# Shaping a minibinder against a bacterial dehydratase

The target is 3-hydroxyacyl-ACP dehydratase from an unclassified Flavihumibacter: MTLLINEQLETILPQRTPFVMIDALVADDPVQTETAFTILPENILIRDGKATPALLIENIAQTAAAGAGYKALQGNGPVLVGFIGAIKNLEIHALPEAGTRLKTITRQVNTVFNVSIVEGYVYQNDQLLASCEMKIFLQEPQS

The binder begins as this 63-residue design: MKYEVEVTVSDDDRATARDSNISPAGKPVYAAYREDDGDKLRLTHVFEVDGKIKRLEIDIKKQ

The site we are considering on the target includes the loop residues Pro14 and Phe19, a stretch from Ile44 to Glu58 that runs into a helix, a strand from Val81 to Ile87 with the loop after it, and the tail from Gln139 onward. Every structure and effect we discuss is computed, and none is measured. The starting design has no reliable predicted placement on the target. Changes always refer to binder residues.

## 1. Val7Thr and Pro28His

With Val7Thr and Pro28His, the binder is predicted to bind more tightly. Thr7, in the first strand, rests against the target's Gly85 and hydrogen-bonds to its backbone, while His28, in a loop, meets the target's Pro14. Threonine keeps valine's strand-friendly branching and adds a hydroxyl, which plausibly suits the accessible backbone of a glycine. Either change could be responsible, and we keep both.

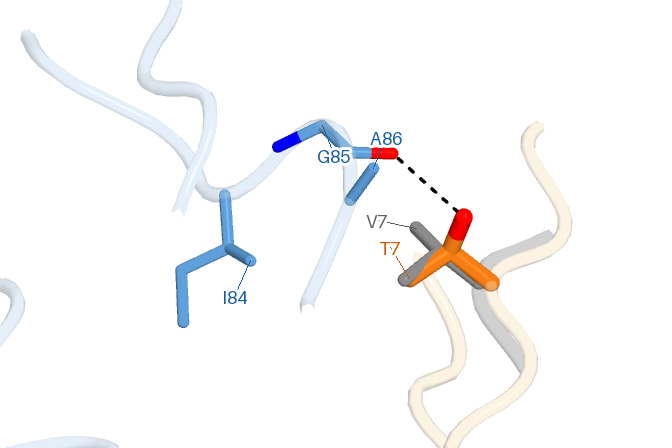
Val7Thr beside the target's Ile84, Gly85 and Ala86, with the old side chain gray, the new one orange and target residues blue. Only one of the repeated predictions is pictured each time, with dashes for its possible hydrogen bonds; the description keeps to bonds found in a majority of the models.

## 2. Val5Leu, Thr7Ala and Glu48Gln

Combining Val5Leu, Thr7Ala and Glu48Gln sends computed binding sharply down. The model can no longer place the binder with confidence. In the best design so far, Val5 fits against the target's Ile87 and Leu90, and Glu48 only grazes its Gln142. Alanine cannot make Thr7's hydrogen bond, and leucine may crowd the neighboring hydrophobic fit, but we cannot separate these effects.

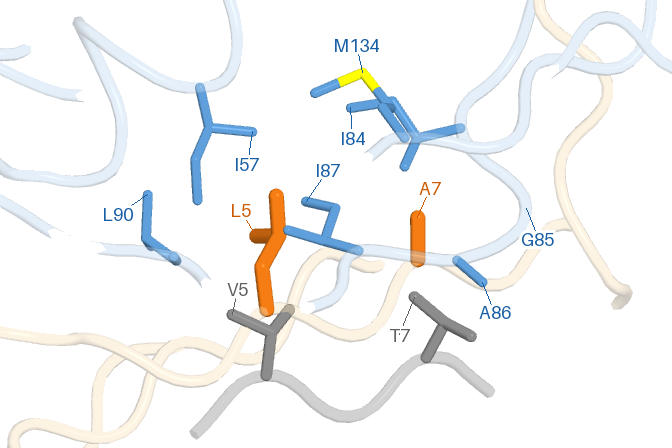
Val5Leu and Thr7Ala overlaid on the earlier pose, near the target's Gly85, Ile87 and Leu90.

## 3. Glu48Ala and Asp50Glu

The variant carrying Glu48Ala and Asp50Glu comes out behind in the prediction. Position 48, in the third strand, gives up its faint contact with the target's Gln142. In the following loop, Asp50 brushes Gln139 and Gln142, whereas Glu50 brushes only Gln142. Such marginal contacts do little to explain the decline.

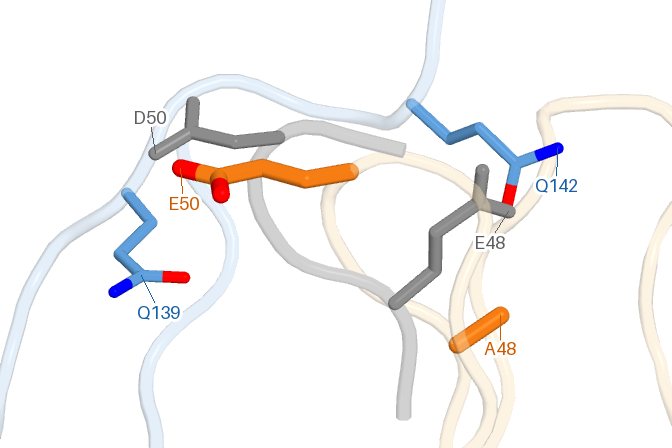
Asp50Glu and Glu48Ala with the target's Gln139 and Gln142.

## 4. Tyr3His, Thr7Arg and Lys27Phe

Tyr3His, Thr7Arg and Lys27Phe give what is expected to be a much weaker binder. No dependable pose remains. Tyr3 normally lies against the target's Pro53, Leu90 and Ile92 and pairs its backbone with Leu90, and the smaller, more polar histidine may cover that patch poorly. Arginine may also be too long for Thr7's spot at Gly85. Lys27 has only glancing contact with the target's tail to lose.

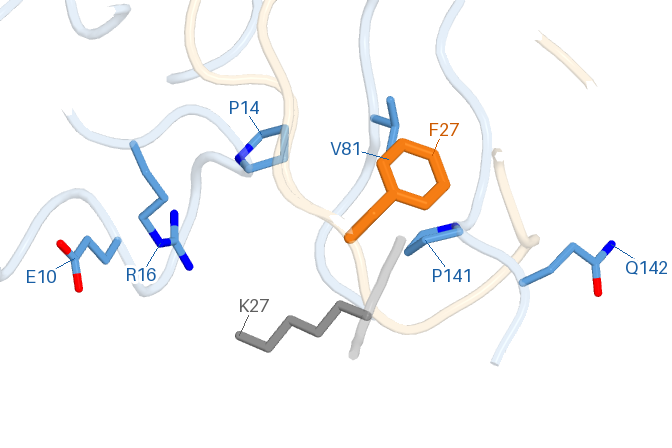
Lys27Phe overlaid on the earlier pose, near the target's Arg16, Pro141 and Gln142.

## 5. Leu41Phe and Leu56Arg

Predicted binding is reduced by Leu41Phe and Leu56Arg. In the third strand, Leu41 touches the target's Thr52 and Pro53, but phenylalanine retains only Pro53. In the fourth strand, Arg56 keeps leucine's contact with the target's Ile84, adds Phe83 and hydrogen-bonds to the Ile84 backbone. So extra contacts need not mean a better design. A charge among hydrophobic residues may be costly, or the bulkier ring may fit badly.

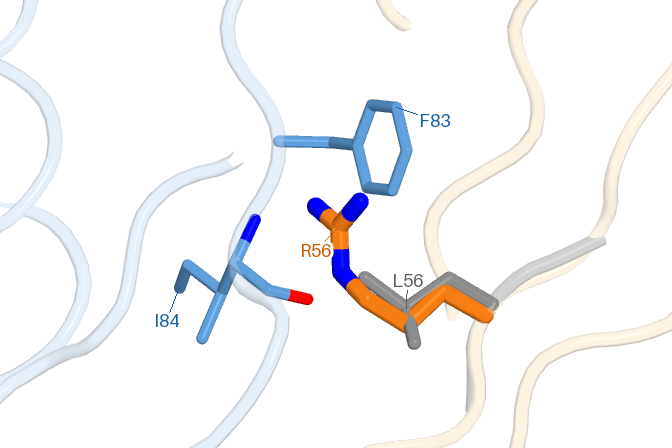
Leu56Arg beside the target's Phe83 and Ile84.

## 6. Asp36Ala and Leu43Asp

After Asp36Ala and Leu43Asp, the binder is predicted to bind far more weakly. Its placement becomes uncertain. Asp36 has no lasting contact with the target, but Leu43, in the third strand, sits against the target's Phe19 and Ala54. Putting a carboxylate on that nonpolar surface, close to the target's acidic Glu58, is the likelier culprit.

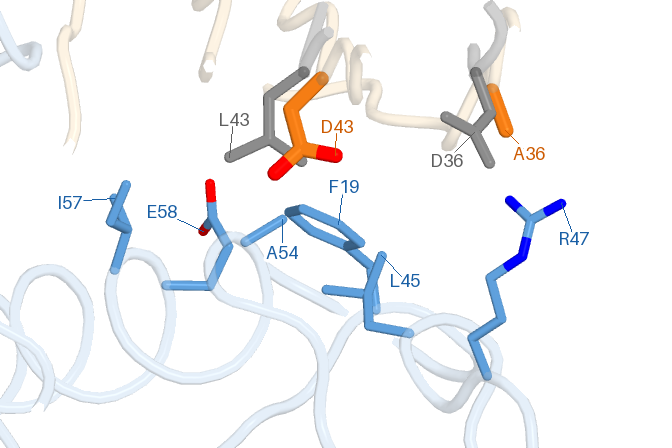
Leu43Asp and Asp36Ala with the target's Phe19, Arg47, Ala54 and Glu58.

## 7. Asn21Gln, Pro24Val and His45Asn

Asn21Gln, Pro24Val and His45Asn together fall far behind in the prediction. The model finds no convincing pose. The loop residues Asn21 and Pro24 have no consistent target partner, whereas His45, in the third strand, hydrogen-bonds to the target's Glu58. Asparagine may be too short to reach it, although the loop changes could also disturb the binder's shape.

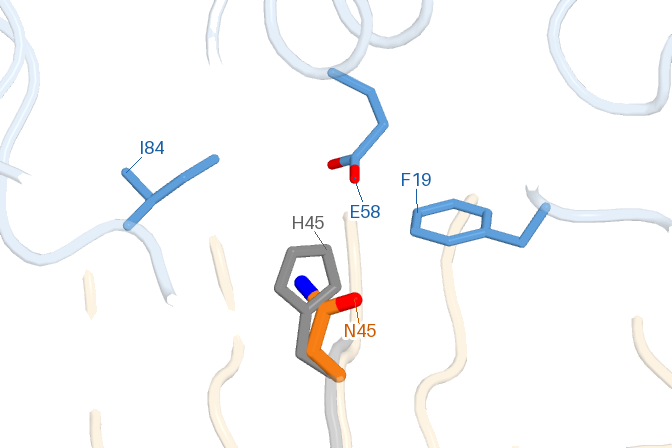
His45Asn overlaid on the earlier pose, with the target's Phe19, Glu58 and Ile84.

## 8. Arg34Leu

Arg34Leu alone improves predicted binding. Arginine at this second-strand position holds no stable contact. Leucine settles against the target's Leu45, Arg47 and Thr52, and its backbone hydrogen-bonds to Arg47. Elsewhere, the binder's Val9 gains contact with the target's Phe83. A nonpolar side chain probably lets the strand approach more closely, and it removes a like charge near Arg47. We carry it forward.

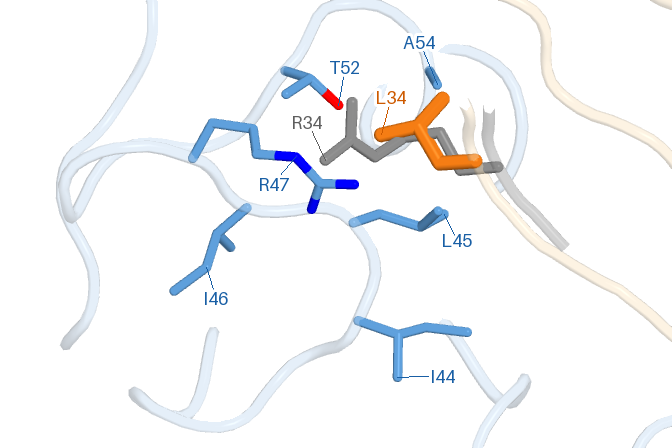
Arg34Leu among the target's Leu45, Arg47, Thr52 and Ala54.

## 9. Ala32Met, Asp36Glu and Leu41Glu

Computed binding goes up with Ala32Met, Asp36Glu and Leu41Glu. Met32, in the second strand, keeps alanine's contact with the target's Phe19 and extends to Glu58. Glu36, longer than aspartate, forms a salt bridge with the target's Arg47. Glu41 lets go of Thr52, stays against Pro53 and hydrogen-bonds to the backbone of Ala54, at the start of a helix, where free amide groups often welcome a carboxylate.

The neighbors adjust too: the binder's Leu43 and His45 leave Phe19, touching the target's Leu45 and Glu58 respectively. No single change can claim the gain, and all three stay.

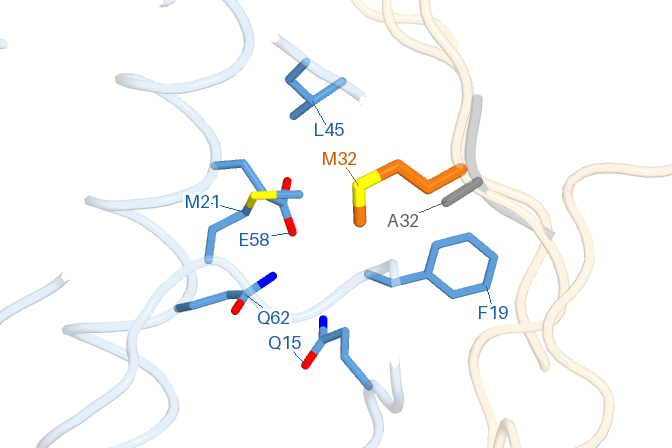
Ala32Met near the target's Phe19, Met21, Leu45 and Glu58.

## 10. Pro24Lys

Pro24Lys leaves predicted binding essentially unchanged. Neither residue engages the target from this loop, so the position seems not to need proline's rigidity. We stay with the best design so far.

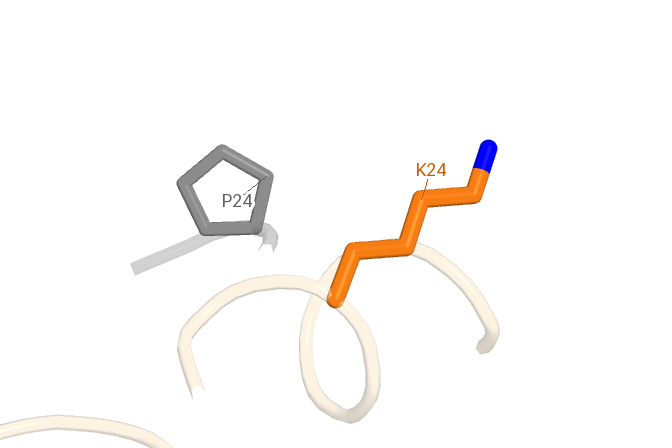
Pro24Lys, with no target residue close enough to be drawn.

## 11. Lys2Ile, Glu41Leu and Ile60Met

With Lys2Ile, Glu41Leu and Ile60Met, we get a design expected to be a weaker binder. Lys2 lies along the target's Glu91, while isoleucine only skims Leu90 and Glu91 and offers no complementary charge. Leu41 still touches Pro53 but cannot make the hydrogen bond to Ala54. Met60 meets the same target residues as isoleucine: Pro53, Ala54 and Ile57.

Elsewhere, the binder's Leu43 and Ile58 gain contact with the target's Ile57, and Glu36 no longer leans on Arg47. The added hydrophobic contact apparently fails to repay the polar losses.

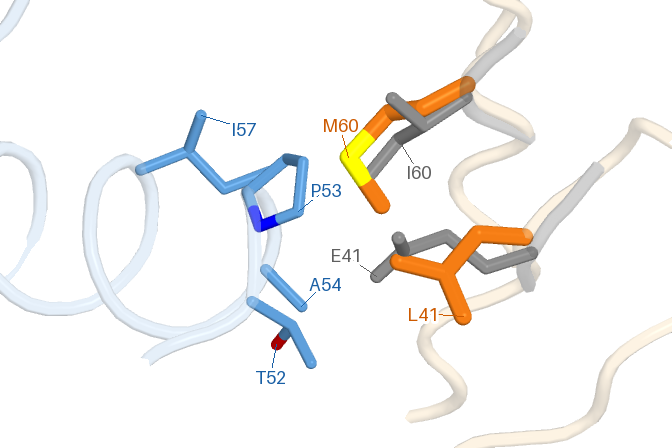
Ile60Met and Glu41Leu beside the target's Thr52, Pro53, Ala54 and Ile57.

## 12. Val9Leu, Arg18Asp and Val29Ile

Val9Leu, Arg18Asp and Val29Ile come out about level in the prediction. Position 9 still meets the target's Phe83, and position 29 still meets Pro14, Gln15 and Phe19. Position 18, in the binder's helix, stays clear of the target with either charge, and His45 loses its close fit against Glu58. Slightly larger hydrophobic residues find no new partners here, and we adopt none of these changes.

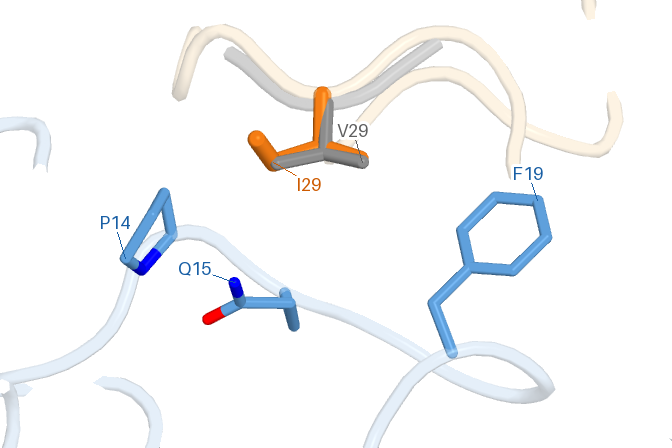
Val29Ile with the target's Pro14, Gln15 and Phe19.

## 13. Leu34Glu

Leu34Glu greatly reduces predicted binding. Leucine's contacts with the target's Leu45, Arg47, Thr52 and Ala54 disappear, along with the backbone hydrogen bond. The binder shifts, pulling Met32 off Phe19 and Glu58, and Glu36 off Arg47. New contacts from its Lys27, Ala31 and Tyr33 do not compensate.

You might expect glutamate to suit the nearby Arg47. Yet both charges tried at position 34 fare worse than leucine, which suggests that this spot favors a nonpolar side chain.

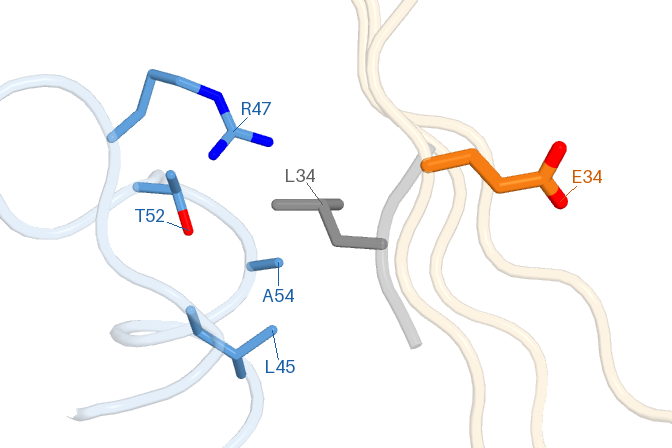
Leu34Glu among the target's Leu45, Arg47, Thr52 and Ala54.

## 14. Val9Leu, His45Gln and Asp50Asn

The combination of Val9Leu, His45Gln and Asp50Asn is predicted to bind more tightly. Leu9 stays on the target's Phe83. Gln45 preserves the hydrogen bond to Glu58, with a reach closer to histidine's than asparagine offers. Where Asp50 only brushes the target's Gln139, Asn50 hydrogen-bonds to it and pairs its backbone with Glu140 and Pro141. A neutral amide may sit more comfortably beside that acidic tail.

The binder's His28, Phe47 and Val49 also gain contact with the target's Pro141, Val81 and Phe83, respectively. The contacts point toward Asn50, although it is not tested alone. We keep all three.

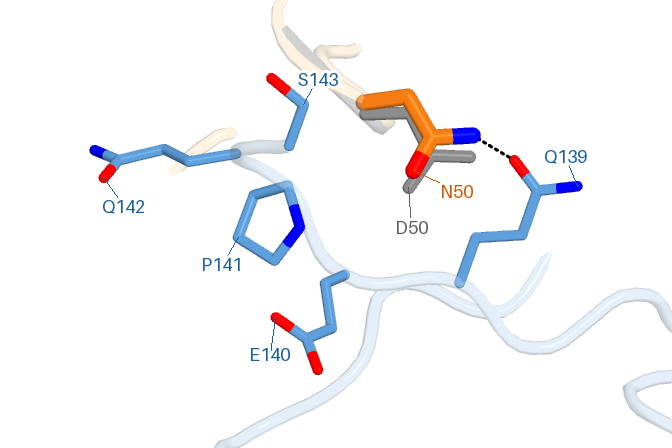
Asp50Asn alongside the target's tail, from Gln139 to Ser143.

## 15. Ala17Leu

Computed binding holds about steady with Ala17Leu. This helix position makes no sustained target contact with either side chain, so the extra hydrophobic surface has no partner. Alanine stays.

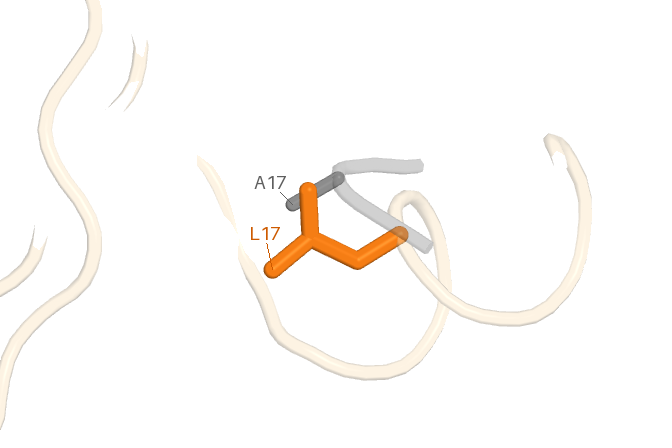
Ala17Leu, with no target residue near enough to appear.

## 16. Glu36Met

Glu36Met makes little difference to predicted binding. Methionine still lies against the target's Arg47, but the salt bridge is gone. The charge pair therefore seems dispensable, perhaps because a long side chain resting on arginine serves just as well. We retain glutamate.

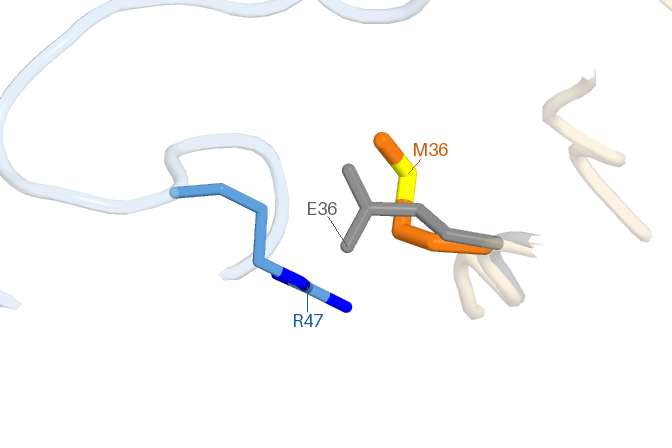
Glu36Met beside the target's Arg47.

## The resulting design

The best design overall is variant 14: MKYEVETTLSDDDRATARDSNISPAGKHVYAMYLEEDGDKERLTQVFEVNGKIKRLEIDIKKQ

It carries Val7Thr, Val9Leu, Pro28His, Ala32Met, Arg34Leu, Asp36Glu, Leu41Glu, His45Gln and Asp50Asn. Its interface is confidently modelled, and it is predicted to bind far more tightly than the starting design.

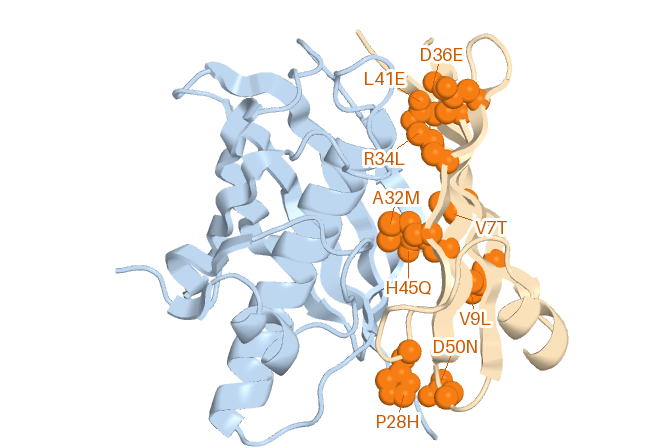
The final complex, with the target pale blue, the binder pale orange and side chains that differ from the start shown as orange spheres.

## What this target wants from a binder

The predictions favor a sheet of hydrophobic side chains with well-placed hydrogen bonds. The clearest preference is for leucine at binder position 34, against the target's Arg47, Thr52 and Ala54. Around it, the binder's Met32 covers Phe19, Leu43 meets Leu45 and Ala54, and Ile60 meets Pro53 and Ile57. The binder's Tyr3 and Val5 share the patch around Leu90, while its Leu9, Phe47, Val49, Leu56 and Ile58 cover Val81, Phe83 and Ile84.

The polar preferences rest on grouped changes and are less certain. The favored binder has a small hydroxyl at position 7 for the Gly85 backbone, a carboxylate at 41 for the Ala54 backbone, a sufficiently long donor at 45 for Glu58, and a neutral amide at 50 for Gln139. Backbone pairing with the target's Leu90, Ile92 and tail secures the edges. Position 36 accepts glutamate or methionine.

The predictions argue against a charge at position 34 and, more tentatively, at 43 or 56, and against trading the hydrogen bonds at 7 and 41 for nonpolar side chains. Positions 17, 18 and 24 do not engage the target, and the changes tried there bring no predicted gain.